Q: The target is a DUF995 domain-containing protein from Roseovarius azorensis, possibly just one domain of it: MRADWNIFDPEEQLVQGNIHKPDFDIASGKEQGLSLKRIDAQEVARMYFGKTWRWEDGHAYFGNNGALTATAENNSVGEGKWYVTGKGELCIEARWSSANYDSVDNKRCWAHAGDNSARIWQTPTSDMRAWHVFEPGKNLINGNPYARRFTHLKRKSDG

The starting minibinder is: MITPRIPFELNGRPYTLRKEEGDRYYLVHDGKEYRLTESEFERLLSYLFFNRKKMAEYIEEILRR

This is the structural model for those sequences.
Amino acid sequence: MRADWNIFDPEEQLVQGNIHKPDFDIASGKEQGLSLKRIDAQEVARMYFGKTWRWEDGHAYFGNNGALTATAENNSVGEGKWYVTGKGELCIEARWSSANYDSVDNKRCWAHAGDNSARIWQTPTSDMRAWHVFEPGKNLINGNPYARRFTHLKRKSDG
Amino acid sequence: MITPRIPFELNGRPYTLRKEEGDRYYLVHDGKEYRLTESEFERLLSYLFFNRKKMAEYIEEILRR
Repeated sequence: MRADWNIFDPEEQLVQGNIHKPDFDIASGKEQGLSLKRIDAQEVARMYFGKTWRWEDGHAYFGNNGALTATAENNSVGEGKWYVTGKGELCIEARWSSANYDSVDNKRCWAHAGDNSARIWQTPTSDMRAWHVFEPGKNLINGNPYARRFTHLKRKSDG
Repeated sequence: MITPRIPFELNGRPYTLRKEEGDRYYLVHDGKEYRLTESEFERLLSYLFFNRKKMAEYIEEILRR
């Protein structure tokens, strides 16, 4: 496992070092009293690499070479790629399928920022006002504990 | 040409997301079609995979149109 791996995105976008420590488009949170600063791309990549993100209805494993495998409710499986943009956005581009439908492509990205209390905040890039606290220690687990479930559902989806 | 029909359930009720040629997108429920923009379709699709609670909330907004 290498710290530099997630910077070498096979897409044309070279995430090389920290070319975008953005200066620092912080979402306006006047009533929240928070100042959010974007987390650099390398730090975001290290956060996810080699781990499984568990959300309420599914999970995704962030593997070597930008490989992404995922499952969601309704026994859907996703396969594709993950990368981090120069702005520190984690992106998943995956083809989703199940026994109930053939397949559909989907791309979704999340921005990441830190506050002055070392909390990490996340928002989908489709809604830059939906910042929420993101807890890597609770939501990201080491390795790929759902690999067998993925394989099982993939076989059913393929058919 | 793809014509994805993606059936799903929320709270025991069936729905379908449908894309047709000519950039036409629909949510189908109870025999009714609700026309969607591409942005709305992509949001629902993302919610289907990543946030089913938000999907249910957003669908209620669509049904009130």

Where do they meet?

A: Mostly on target strands carrying hydrophobic Trp55, Ile92, Trp96, Val104 and Trp110, alongside polar Glu73, Asn106 and Arg108. Target loops add Asp57, Tyr101 and Ser126. All structures here are modelled, and all binding effects are predicted from them, not measured.

Q: In the binder, Glu9 and Glu42 graze target Asn74 and Asn106 respectively, and Leu45 rests on target Val104. What is the expected outcome of Glu9→Gln, Glu42→Asn and Leu45→Gln?

A: Probably greatly diminished binding. No reliable pose emerges, so the cost of putting a polar group against Val104 is only a guess.

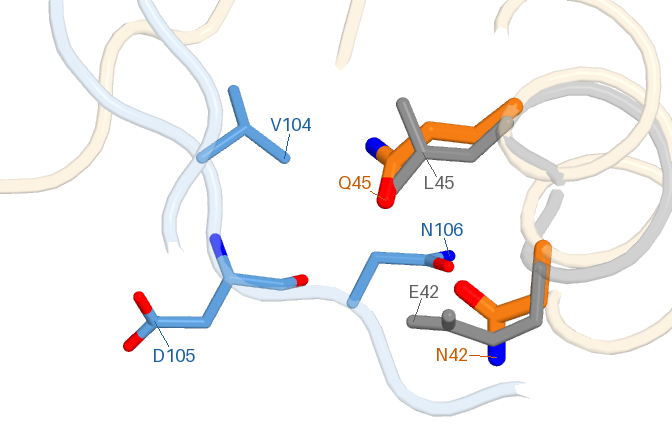
Leu45→Gln and Glu42→Asn near target Val104 and Asn106, with old side chains gray, new ones orange and target residues blue. Dashes in these pictures mark polar contacts in a single prediction; the text follows the consensus of the predictions, so the two can differ.

Q: Pro4 skims target Ser103, and Leu45 meets target Val104. What do Pro4→Ile and Leu45→Val do to the complex?

A: They are predicted to strengthen it greatly, making this design the current lead. Ile4 lightly touches target Ser103 and Val104, while Val45 contacts Val104 and Asn106. Binder Ser46 shifts its hydrogen bond from target Asn106 to Arg108. A better hydrophobic fit around Val104 is plausible, from either substitution.

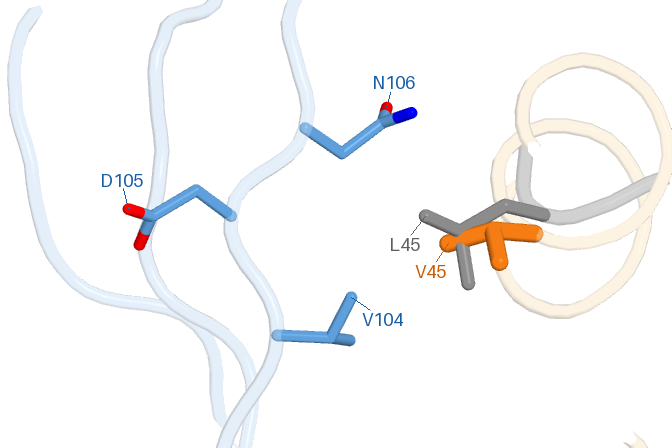
Leu45→Val beside target Val104, Asp105 and Asn106.

Q: Pro14 and Arg43 lack steady contacts, and Glu42 grazes target Asn106. How would you classify Pro14→Asn, Glu42→Gln and Arg43→Glu?

A: As enhancing predicted affinity, so all three join the current lead. Gln42 hydrogen-bonds to target Asn106 through backbone and side chain. Glu43 forms a salt bridge with target Arg108 and a hydrogen bond to Ser126, while Asn14 stays unengaged. The new polar pairings probably help, though neither is isolated.

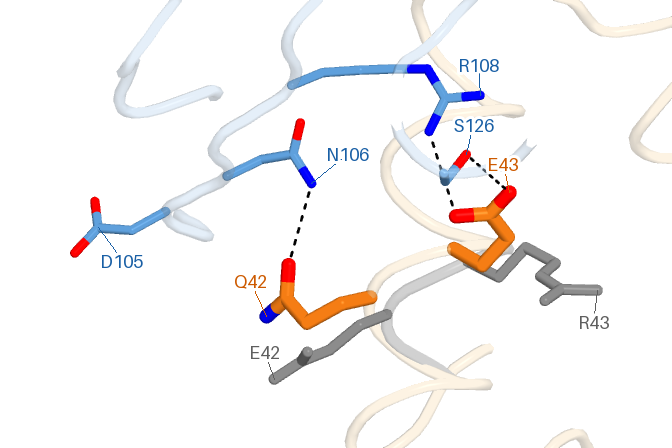
Glu42→Gln and Arg43→Glu with target Asn106, Arg108 and Ser126.

Q: Gln42 bonds to target Asn106, Phe49 nestles among target Ala72, Ser76, Trp96, Tyr101 and Val104, and Lys53 pairs with target Glu56. What should Gln42→Ser, Phe49→Ala and Lys53→Arg bring?

A: Much weaker predicted binding. There is no trustworthy pose, but removing a ring with so many neighbours is a likely cause.

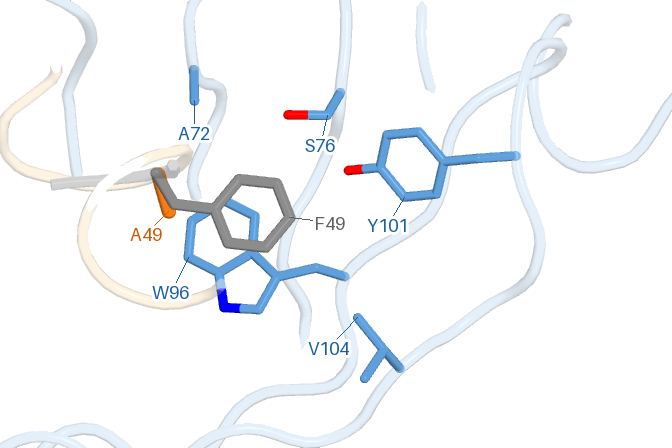
Phe49→Ala among target Ala72, Ser76, Trp96, Tyr101 and Val104.

Q: Ile6 lies against target Tyr101 and Val104, Ser46 meets target Asn106 and Arg108, and Phe50 contacts target Trp55, Ile92, Trp96, Arg108 and Trp110. What do Ile6→Thr, Ser46→Ala and Phe50→Met do?

A: They sharply weaken the modelled complex. Thr6 loses Val104, Ala46 cannot hydrogen-bond to Asn106, and Met50 keeps only Trp55 and Trp110. Reduced hydrophobic packing at positions 6 and 50 may explain it.

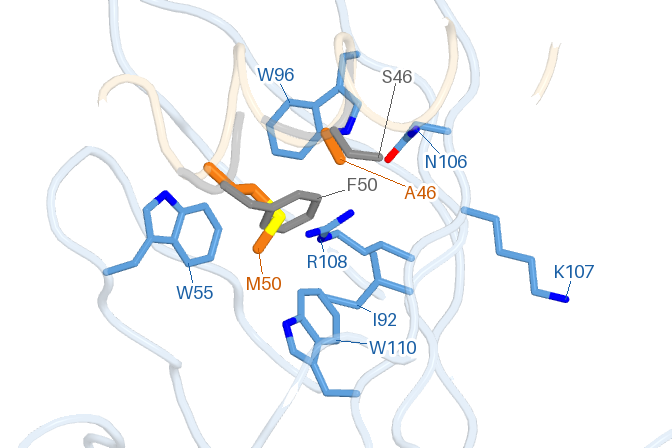
Phe50→Met and Ser46→Ala near target Trp55, Trp96, Asn106 and Trp110.

Q: Ile4 and Ile6 share target Val104, Ile6 also meets target Tyr101, and Lys53 pairs with target Glu56. How do Ile4→Leu, Ile6→Gln and Lys53→Glu rate?

A: Strongly detrimental to computed affinity. Leu4 keeps Val104, but Gln6 retains only Tyr101, and Glu53 puts a negative charge near Glu56. The polar residue at position 6 is a plausible culprit.

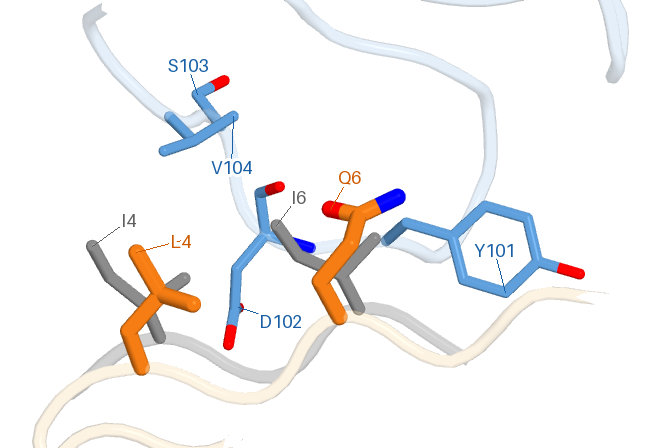
Ile4→Leu and Ile6→Gln beside target Tyr101 and Val104.

Q: Ile6, Gln42 and Val45 together cover target Tyr101, Val104 and Asn106. What is expected from Ile6→Met, Gln42→His and Val45→Tyr?

A: Binding is expected to fall steeply. Tyrosine may be too bulky for valine's place, but no dependable pose is available to confirm that.

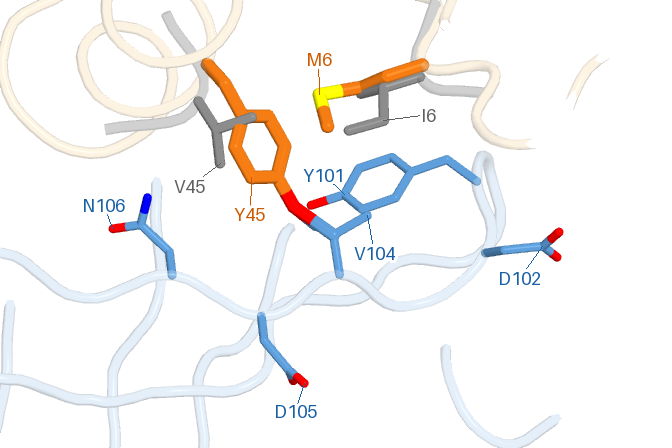
Val45→Tyr and Ile6→Met near target Tyr101, Val104 and Asn106.

Q: Ile6 sits on target Tyr101 and Val104, while loop residue Asn51 brushes target Asp57. What do Ile6→Pro and Asn51→Asp do?

A: They weaken predicted binding. Pro6 meets target Asn100 instead, binder Ile2 replaces Ile4 against Val104, and Asp51 still brushes Asp57. Proline suits strands poorly and may displace this one.

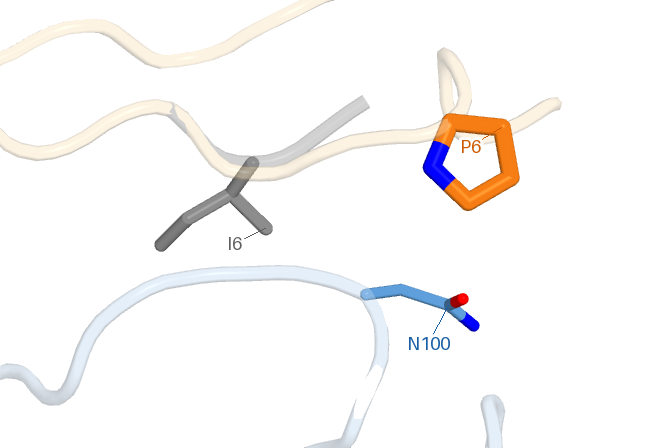
Ile6→Pro near target Asn100, with the old binder laid onto the new pose.

Q: Ile4 contacts target Val104, and Pro7 target Tyr101. Are Ile4→Lys and Pro7→Lys enhancing, neutral or detrimental?

A: Detrimental, by prediction. Lys4 moves to target Ser103, hydrogen-bonding to its backbone, and Lys7 hardly reaches Tyr101. The new bond seemingly fails to repay the lost packing.

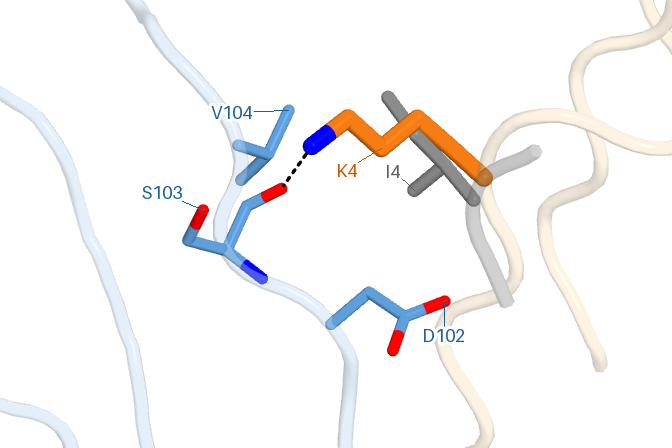
Ile4→Lys beside target Asp102, Ser103 and Val104.

Q: With Ile6 against target Tyr101 and Val104, and Gln42 bonded to target Asn106, what should Ile6→Ala and Gln42→Trp bring?

A: Greatly diminished binding in the model. Ala6 only grazes Tyr101. Trp42 gives up the Asn106 bonds and leans on Val104, which binder Val45 loses. Both substitutions plausibly contribute.

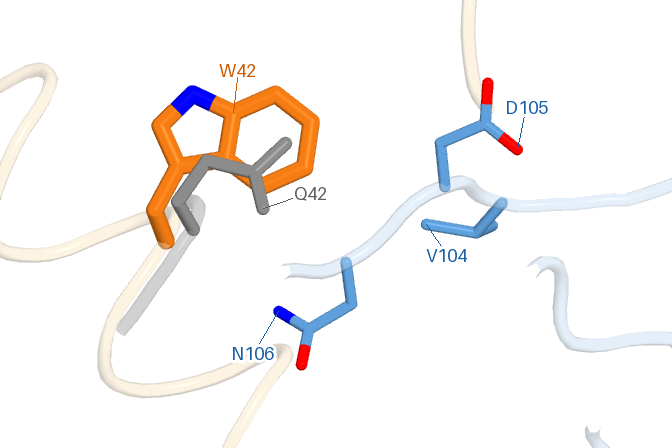
Gln42→Trp with target Val104, Asp105 and Asn106.

Q: Ile4 touches target Val104, Phe50 occupies the target's tryptophan cluster, and Lys53 pairs with target Glu56. What do Ile4→Val, Phe50→Tyr and Lys53→Glu do?

A: Nothing notable to predicted strength, so the current lead stays. Val4 and Tyr50 preserve the old contacts, as similar side chains often can. Glu53 faces a like charge, suggesting that the salt bridge there matters little.

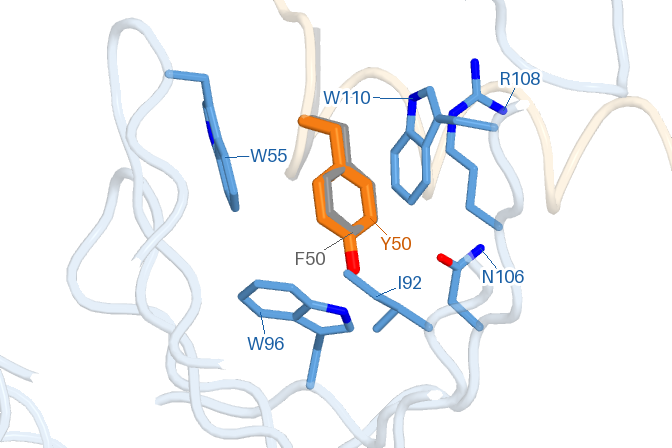
Phe50→Tyr among target Trp55, Ile92, Trp96 and Trp110.

Q: Pro7 rests on target Tyr101, while Ser46 bonds to target Asn106 and lies against Arg108. How do Pro7→Lys and Ser46→Asp rate?

A: Strongly detrimental to expected affinity. Asp46 keeps those contacts and adds a salt bridge with Arg108, but Lys7 merely grazes target Asn100. Binder Gln42 loses its Asn106 bonds, and Ile4 leaves target Val104. Those losses apparently outweigh the new charge pair.

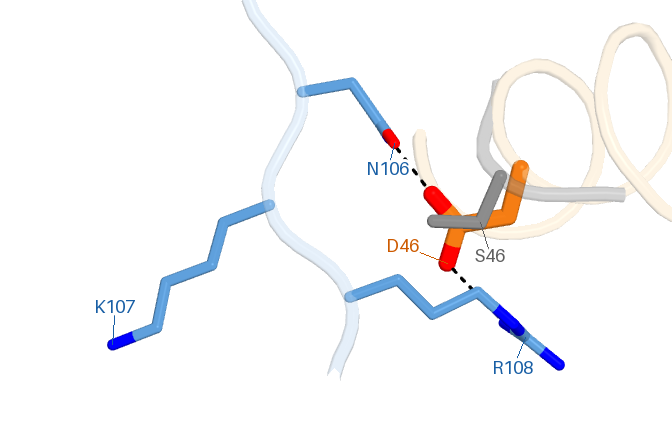
Ser46→Asp beside target Asn106, Lys107 and Arg108.

Q: Glu21 has no steady partner, and Ser46 meets target Asn106 and Arg108. What is expected from Glu21→Thr and Ser46→Gly?

A: Improved predicted binding, and this design becomes the current lead. Thr21 stays unengaged, and Gly46 only skims Asn106 and Arg108. The contacts do not explain the gain, though serine's hydrogen bond appears dispensable.

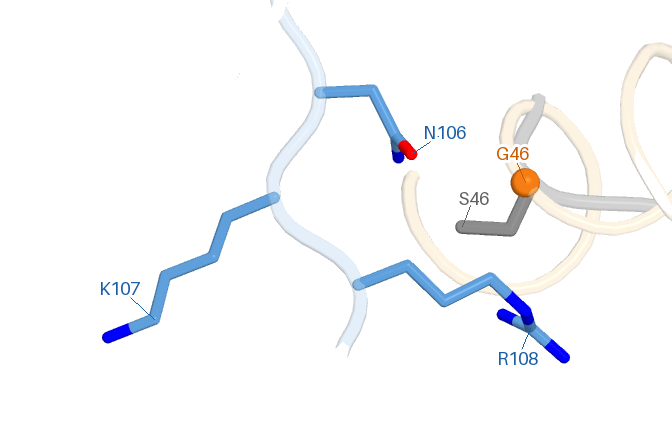
Ser46→Gly beside target Asn106, Lys107 and Arg108.

Q: Thr3 brushes target Asp102, and Asp30 makes no lasting contact. What do Thr3→Ile and Asp30→Asn do?

A: Computed binding is about the same, and neither is kept. Ile3 still brushes Asp102 and Asn30 remains free, so both positions seem peripheral.

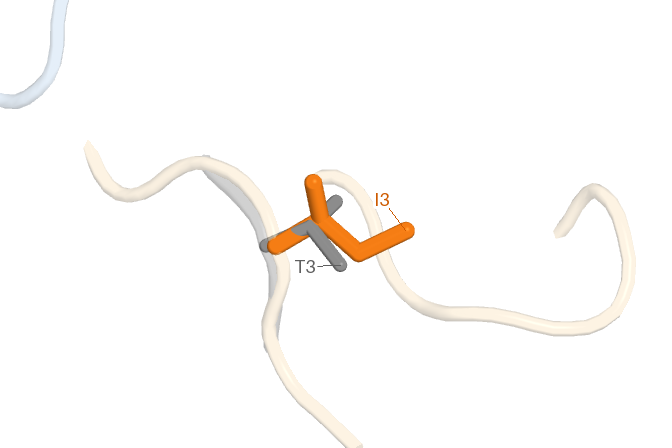
Thr3→Ile, with no target residue close enough to draw.

Q: Phe41 grazes target Val104, and Phe49 contacts target Ala72, Ser76, Trp96 and Tyr101. How would you classify Phe41→Met and Phe49→Tyr?

A: As strongly detrimental in the prediction. Met41 has no steady contact. Tyr49 keeps a backbone hydrogen bond to target Trp55 but loses Tyr101, and binder Gln42 loses its bond to the backbone of target Asp105. The added hydroxyl may fit poorly, though Met41 could share the blame.

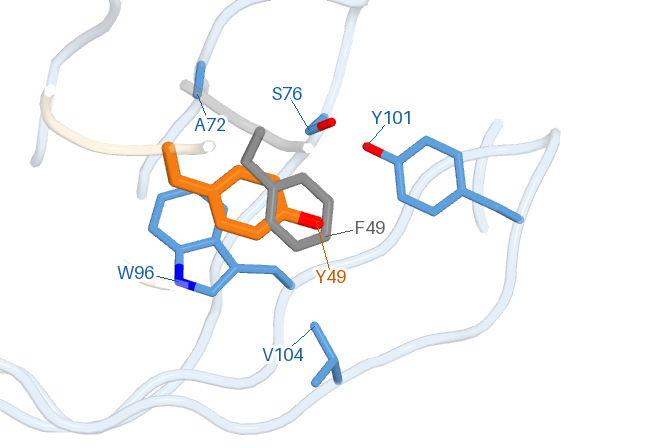
Phe49→Tyr among target Ala72, Ser76, Trp96 and Tyr101.

Q: Pro7 lightly touches target Asn74, Asn100 and Tyr101, while Glu43 bonds to target Arg108 and Ser126. What should Pro7→Thr and Glu43→Arg bring?

A: Much poorer expected binding. Neither new residue holds a contact, and binder Arg52 loses its salt bridge with target Glu73. Reversing the charge beside Arg108 probably replaces attraction with repulsion.

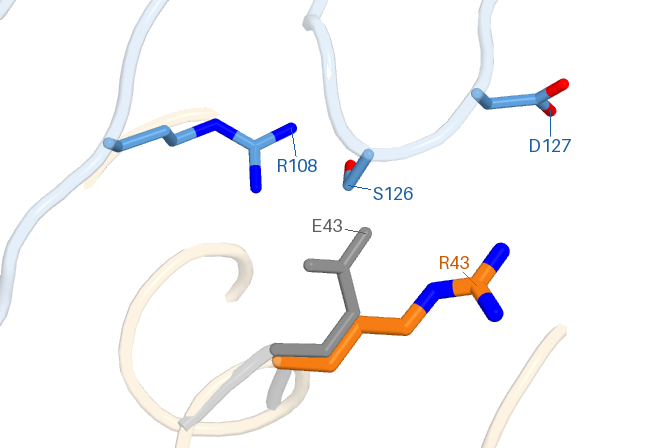
Glu43→Arg near target Arg108, Ser126 and Asp127.

Q: Ile4 rests on target Val104, and Phe50 in the target's tryptophan cluster. What do Ile4→Asn and Phe50→Val do?

A: They greatly weaken the modelled complex. Asn4 trades Val104 for a hydrogen bond to the backbone of target Ser103, and binder Arg5 loses its backbone bonds to target Asp102. Val50 reaches only target Trp55 and Trp110, and seems too small for the pocket.

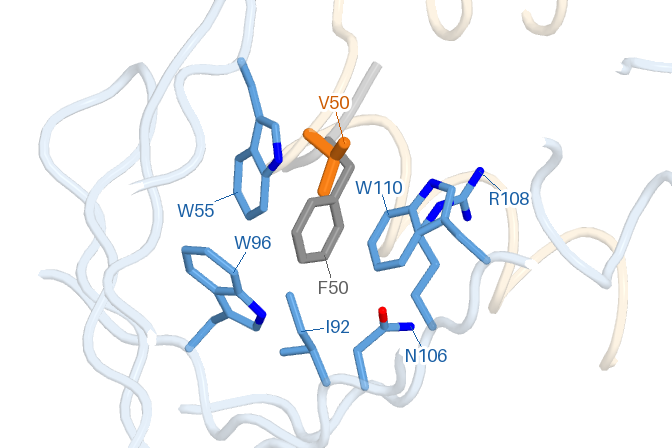
Phe50→Val among target Trp55, Ile92, Trp96 and Trp110.

Q: Thr3 skims target Asp102, Phe50 fills that same pocket, and Arg52 engages target Asp57 and Glu73. How do Thr3→His, Phe50→Val and Arg52→Gly rate?

A: Strongly detrimental to predicted affinity. No credible pose results, so losing the aromatic ring and the salt bridge is only a likely explanation.

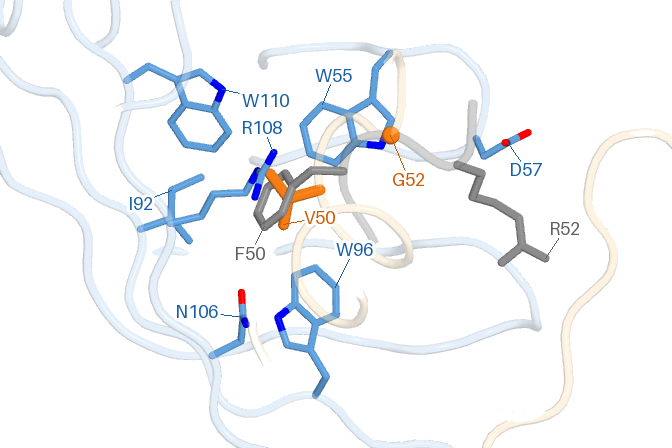
Phe50→Val and Arg52→Gly near target Trp55, Asp57, Trp96 and Trp110.

Q: Which design is best overall?

A: The one carrying Pro4→Ile, Pro14→Asn, Glu21→Thr, Glu42→Gln, Arg43→Glu, Leu45→Val and Ser46→Gly. It is predicted to bind far better than the start, with a confidently modelled interface: MITIRIPFELNGRNYTLRKETGDRYYLVHDGKEYRLTESEFQELVGYLFFNRKKMAEYIEEILRR

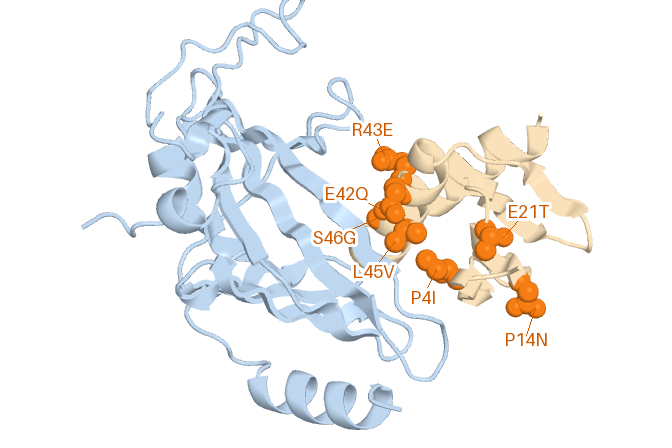
The final complex, with the target pale blue, the binder pale orange and side chains that differ from the start as orange spheres.

Q: What does this target want from a binder?

A: The predictions favor aromatic anchors on the binder's first helix: phenylalanine at 49 against target Trp96 and Tyr101, and phenylalanine or perhaps tyrosine at 50 among the tryptophans. Around target Val104, they favor branched hydrophobic residues, with isoleucine or valine at 4, isoleucine at 6 and valine at 45.

Beside that core, they favor binder Gln42 bonded to target Asn106, Glu43 paired with target Arg108, Arg52 paired with target Glu73, and the backbone of Arg5 bonded to target Asp102. Glycine appears to suit position 46.

They disfavor designs with polar residues at 4 or 6, nonaromatic anchors, tyrosine at 49, bulky rings at 42 or 45, or a positive charge at 43. Because substitutions come in groups, each preference is an inference, but a new hydrogen bond or salt bridge repeatedly fails to make up for disrupted contacts nearby.